Side-chain changes in a minibinder against an ArsR family regulator

The target was an ArsR family transcriptional regulator from Actinomycetes: MTDTEDRVAALEAAVEQLRSAVASDRGPREASPGDTPANTPDVSDGDGPPEREGDDDRFWMLQGLRDRHPEGAVGFSGHLRLPAGEARWQWGRLTDDLLADDWTRGATALAALGHPVRLAILQHVLTGTTTTAALAESDGLGTTGQLHHHLRALVAAGWLASAGRGRYSVPPHRIVPLLVVVSATLTA

The starting binder had 68 residues: HEKRNFVVEFNQFNDDYTVRASDDGGNELRAYYNPKTRLFRVEQAGRVMYVTEDEVHELVHELWVAAQ

The predicted pose of the binder on its target:
Amino acid sequence: MTDTEDRVAALEAAVEQLRSAVASDRGPREASPGDTPANTPDVSDGDGPPEREGDDDRFWMLQGLRDRHPEGAVGFSGHLRLPAGEARWQWGRLTDDLLADDWTRGATALAALGHPVRLAILQHVLTGTTTTAALAESDGLGTTGQLHHHLRALVAAGWLASAGRGRYSVPPHRIVPLLVVVSATLTA
Amino acid sequence: HEKRNFVVEFNQFNDDYTVRASDDGGNELRAYYNPKTRLFRVEQAGRVMYVTEDEVHELVHELWVAAQ
């Protein structure tokens, strides 16, 4: 029964090889020395969609969904530049599949976000304040004991991951989803 | 200017789940989900391994942190 251990060992070796390449800038990649407006057009009664004209493509995201999934789908995407790096994410589900799914599996993750201090922590982490010590110096995050409580709750819910030595990050696969959830709640 | 640009990309539509991580130096990792086995096939530097979704997320998170 060593299949699991063999897979873990292989993963650790691949991680170490990739970390070494990323961190050291060494290795055989010597490839190179040297890769408007506020106009409101008075829309005429044209009957067919014209060829693309101008920059008035306000519905490009919806059109993509409708073209590819005329039966109905929900999707979101993000392209972010953050202090930690660049994250790109796209996600989608057919509407019928999403409506038939078990939504209660999301309850713990959603409940964890329902606290103003936890939202502030996540915002700090995404903008570059990532250590418990630096967070403790921020106003409005409570006592040190309260801060640790919030951090544990966010980790347990999967919105933060410990990076050792009092550092935290939002897992890359959760960054865009987090922003989508927060954005959806800020509509007024 | 001297900071390496590390990029992670996630695509998920139903069971079509793909992850890519790369830097400016040509280093790249790709992971492809197989819904029949429920494992990702991860490809990096000529190596192939089969891991769970949680293991892919863990790998990408470790690389994300290390690139800072």

In the starting model, the binder's first strand paired with the target strand running from Glu86 to Gly92. The binder's helix covered a neighboring patch around target Pro172 and His173, and also met the target's N-terminal region. All structures and effects on binding described here were computed, not measured. Each variant was built on the best design so far, called the reference, and compared with it.

The first variant had lysine in place of Glu9, a strand residue salt-bridged to target Arg88, and glutamine in place of Glu55, a helix residue resting on target Leu11. It ranked far lower, and no reliable complex emerged. Charge repulsion between lysine and arginine was a plausible cause, although the two changes were not separated.

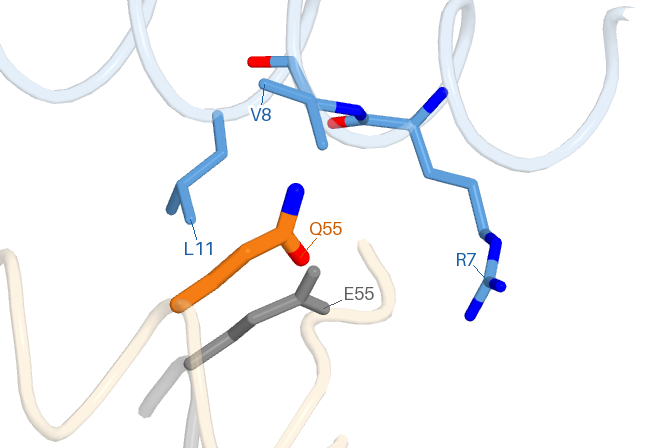
Glutamine in place of Glu55 near target Arg7, Val8 and Leu11, with the old side chain gray, the new one orange and target residues blue. Dashes in these pictures mark polar contacts in a single prediction; a bond that most other predictions lack is treated as absent in the text.

Next came histidine in place of Val7, which lay against target Glu86 and Arg88, and leucine in place of Val7's distant helix partner in this variant, His57, which hydrogen-bonded to target His173. The calculation disfavored the pair and could not place the binder with confidence. Valine suits a strand better than histidine does, and a leucine side chain cannot hydrogen-bond, so either change could have contributed.

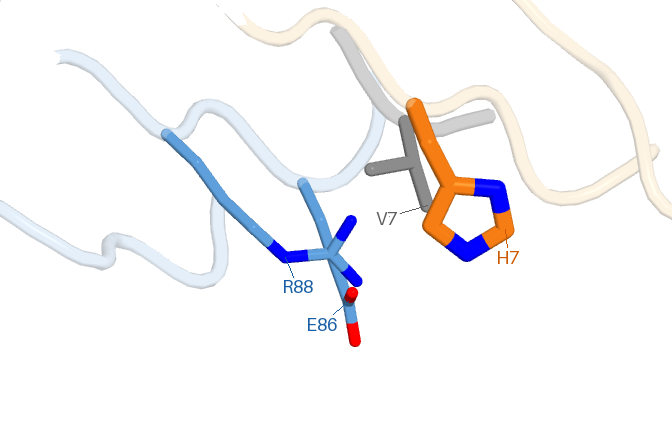
Histidine in place of Val7, with target Glu86 and Arg88.

Serine in place of Phe6 was combined with histidine in place of Phe10. Phe6 paired through its backbone with target Glu86. Phe10 did so with target Arg88 and Gln90, while contacting target Trp89, Pro172 and His173. Binding was predicted to weaken. The binder shifted, Ser6 lost the backbone pairing, and His10 no longer reached target Pro172. The two polar side chains may have seated the strand less firmly.

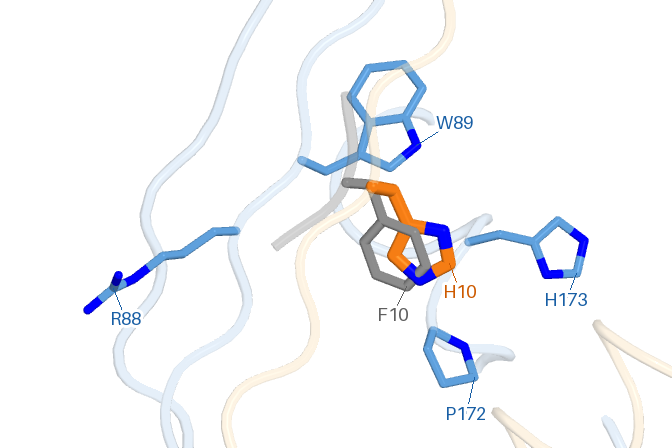
Histidine in place of Phe10, with target Arg88, Trp89, Pro172 and His173.

Another variant had tyrosine in place of Asp23, which grazed target Val22 from the second strand, and threonine in place of Gly25, a loop residue with no lasting contact. Its rank was about the same. In a shifted pose, Tyr23 met target Leu11 and Thr25 stayed free. Losses elsewhere may have offset the new packing.

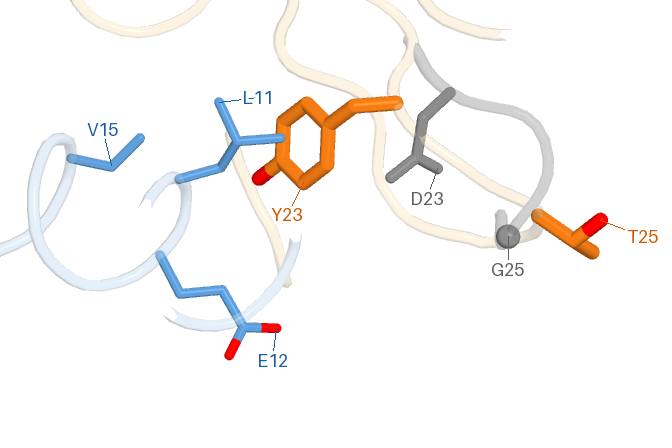
Tyrosine in place of Asp23 and threonine in place of Gly25, with target Leu11, Glu12 and Val15.

Valine in place of Phe10 removed the ring beside target Trp89, while serine in place of Asp23 altered the marginal contact with target Val22. The calculation showed no clear preference. Ser23 remained marginal. Val10 kept the backbone bonds and the contact with target Trp89 but gave up target Pro172 and His173, suggesting that a smaller, strand-forming hydrophobic residue could serve here.

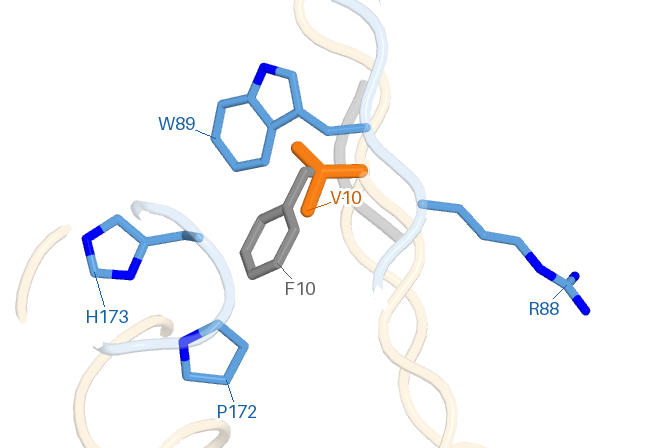
Valine in place of Phe10, with target Arg88, Trp89, Pro172 and His173.

Lysine in place of Phe6 and proline in place of Phe10 changed two residues whose backbones paired with the target strand. This variant underperformed greatly in silico and had no dependable binding geometry. Proline lacks the amide hydrogen needed for such pairing and probably disrupted the sheet, though the lysine may have added to the loss.

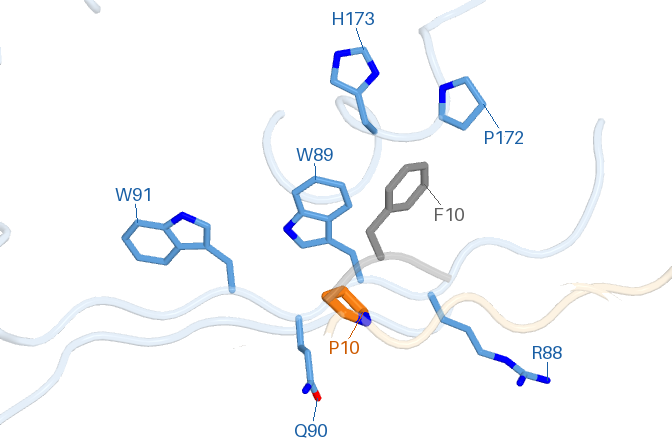
Proline in place of Phe10, with target Arg88 through Trp91, Pro172 and His173.

Tyrosine in place of Phe10, the neighbor of target Trp89 and Pro172, came with isoleucine in place of Gln12, which paired with target Gln90 and Gly92 and leaned on target Trp91. The changes were strongly disfavored. With no trustworthy complex to inspect, a poorly accommodated hydroxyl or crowding by the branched isoleucine remained conjecture.

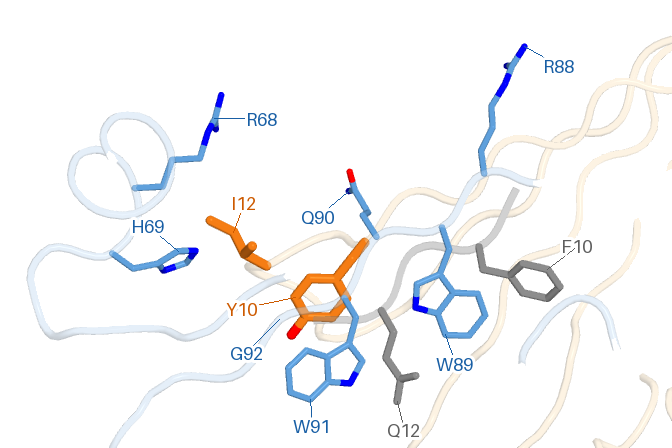
Isoleucine in place of Gln12 and tyrosine in place of Phe10, with target Arg68, His69 and Arg88 through Gly92.

Methionine in place of Tyr17, in the second strand, and aspartate in place of Gly25 involved residues without any persistent target contact. Predicted binding was essentially unchanged. Met17 stayed clear and the new aspartate only brushed target Asp25, Gly27 and Arg29, consistent with both positions being peripheral. The starting binder was still the reference.

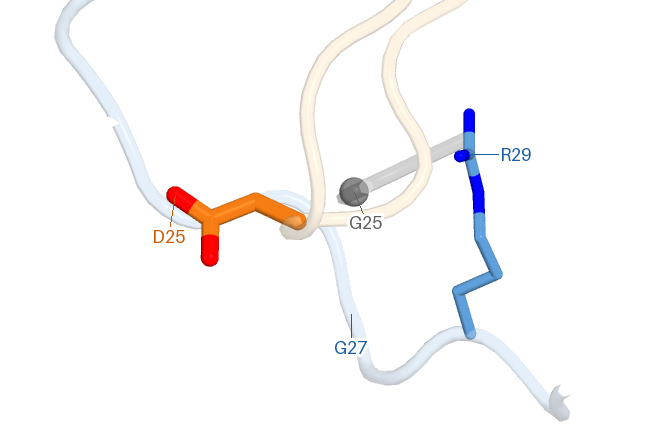
Aspartate in place of Gly25, with target Gly27 and Arg29.

The next variant had glutamine in place of Asn14, a loop residue hydrogen-bonded to target Gly92 and Arg93, and tryptophan in place of Leu59, which touched target Leu11 and Val15 from the helix. It ranked higher and became the reference, carrying both changes forward. As the binder shifted, Gln14 kept the old bonds, added others to target Asp97 and the backbone of target Leu94, and lay against target Arg93 and Leu94. Trp59 had no stable target partner. Glutamine's longer reach was thus the likelier explanation, but it was not tested alone.

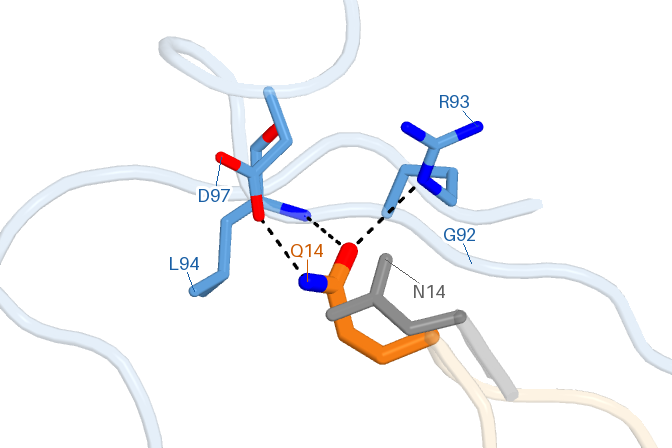
Glutamine in place of Asn14, with target Gly92, Arg93, Leu94 and Asp97.

Methionine in place of Phe10, beside target Trp89, was paired with glutamate in place of Phe13, a strand residue that now touched target His69, Ala73 and Gly92 through Leu94. The variant underperformed in silico. Met10 lost target Pro172, and Glu13 hydrogen-bonded to target His69 but packed only against target Gly92. Since the Val10 variant had tolerated losing that proline contact, the missing ring at position 13 seemed the more probable cause.

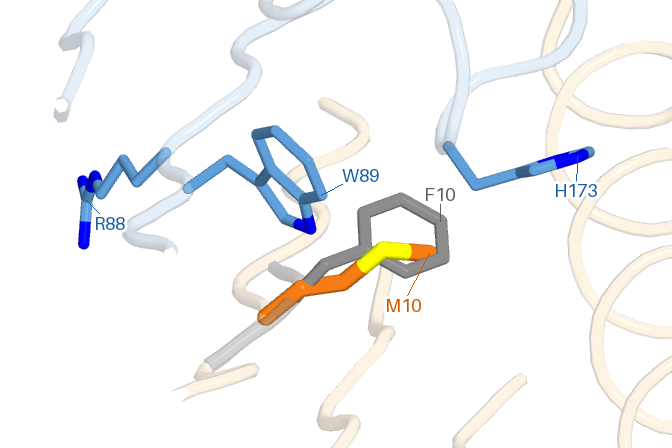
Methionine in place of Phe10, with target Arg88, Trp89 and His173.

Lysine in place of Arg4, a loop residue with no regular partner in this reference, accompanied glycine in place of Val8, which paired with target Glu86 and Arg88 and covered target Ala87. Weaker binding was predicted. Lys4 merely skimmed target Ala84, while Gly8 kept the backbone bonds without the packing. Glycine probably left a gap and loosened the strand.

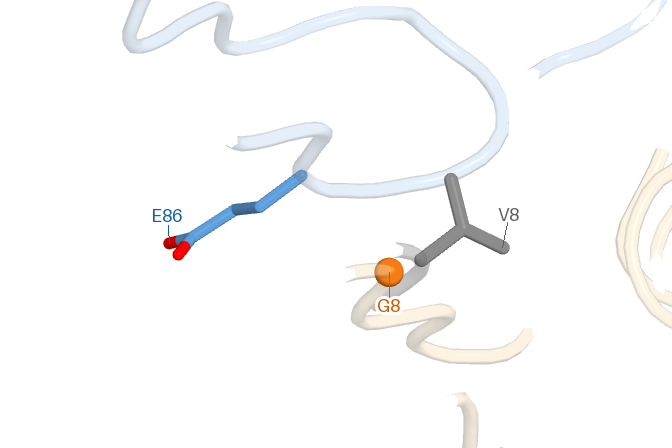
Glycine in place of Val8, with target Glu86.

Lysine in place of Phe10 and leucine in place of Phe13 removed the rings facing target Trp89 and His69, respectively. The calculation heavily disfavored them. Lys10 retained its backbone bonds but packed only against target Trp89, and Leu13 reached only target Gln90 and Gly92. Binder Gln14 also let go of target Arg93. A charge in a largely nonpolar site may have compounded the reduced packing.

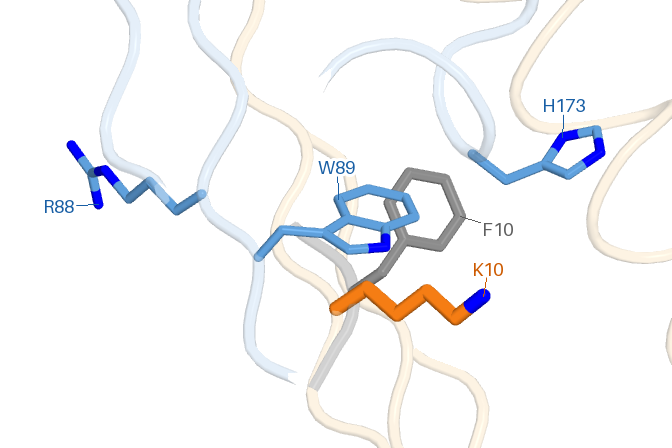
Lysine in place of Phe10, with target Arg88, Trp89 and His173.

Phenylalanine in place of Gln14, the partner of target Arg93, Leu94 and Asp97, came with glutamate in place of His61, which bonded to target Ser169 from the helix. The variant ranked far below the reference. Phe14 spread onto target His69 and Ala73, which binder Phe13 vacated, and kept only its backbone hydrogen bond. Glu61 still touched target Ala161 and Pro172 but lost the serine bond. Redistributed packing apparently could not replace these polar contacts.

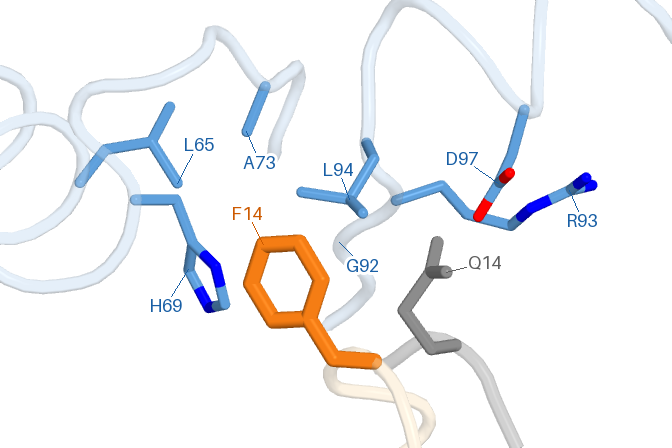
Phenylalanine in place of Gln14, with target His69, Ala73, Gly92 through Leu94 and Asp97.

Isoleucine in place of Phe6, the backbone partner of target Glu86, was tried with methionine in place of Leu63, a helix residue by now without steady target contact. Binding was predicted to strengthen greatly, and both changes entered the reference. The pose moved, yet Ile6 made the same backbone bond and Met63 remained unengaged, so the contacts did not explain the gain. Isoleucine's preference for strands was one possibility.

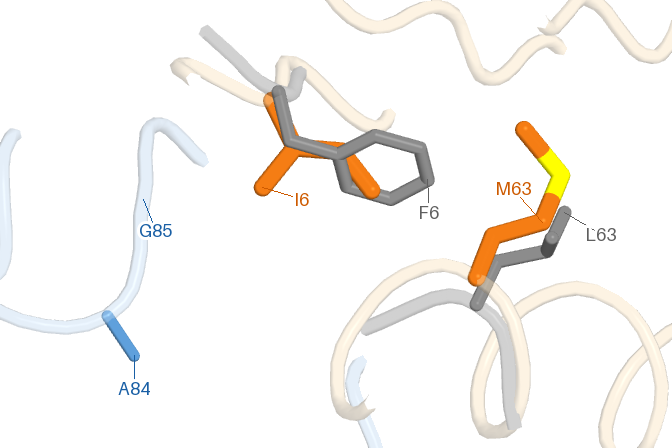
Isoleucine in place of Phe6 and methionine in place of Leu63, with target Ala84 and Gly85.

Valine in place of Met49, a fifth-strand residue no longer engaging the target, was combined with glutamate in place of Gln68, which touched target Ala84 and hydrogen-bonded to its backbone. The pair ranked much lower. In the shifted complex, Val49 found no partner and Glu68 only grazed target Pro83, Ala84 and Arg167. A glutamate side chain cannot normally donate a hydrogen bond, which may have released the end of the binder.

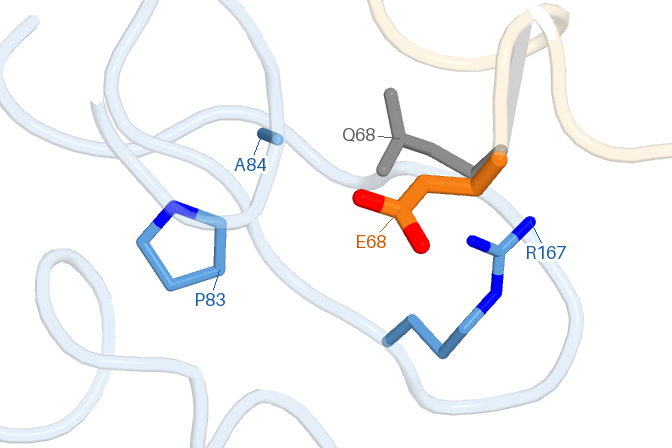
Glutamate in place of Gln68, with target Pro83, Ala84 and Arg167.

The best design overall carried Ile6, Gln14, Trp59 and Met63, ranked far above the start, and had a confidently predicted interface: HEKRNIVVEFNQFQDDYTVRASDDGGNELRAYYNPKTRLFRVEQAGRVMYVTEDEVHEWVHEMWVAAQ

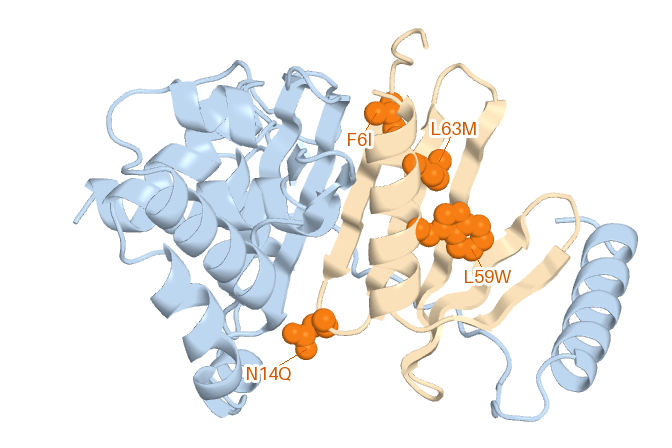
The final complex, with the target pale blue, the binder pale orange and side chains that differ from the start as orange spheres.

The predictions favored a binder strand paired along target Glu86 to Gly92. Its preferred side chains were branched and hydrophobic at binder positions 6 to 8, acidic at 9 opposite target Arg88, nonpolar at 10 against target Trp89 (phenylalanine, with valine apparently tolerated), and aromatic at 13. Glutamine at 14 extended the hydrogen bonding to target Asp97. Along the binder's helix and tail, the favored design set Val60 and Trp64 against target Pro172, and used His57, His61 and Gln68 to bond with target His173, Ser169 and Ala84, respectively. Because changes came in pairs, these preferences remained inferences, but the calculation argued against proline, glycine or lysine in the pairing strand, against removing the ring at 13, and against giving up the flanking hydrogen bonds.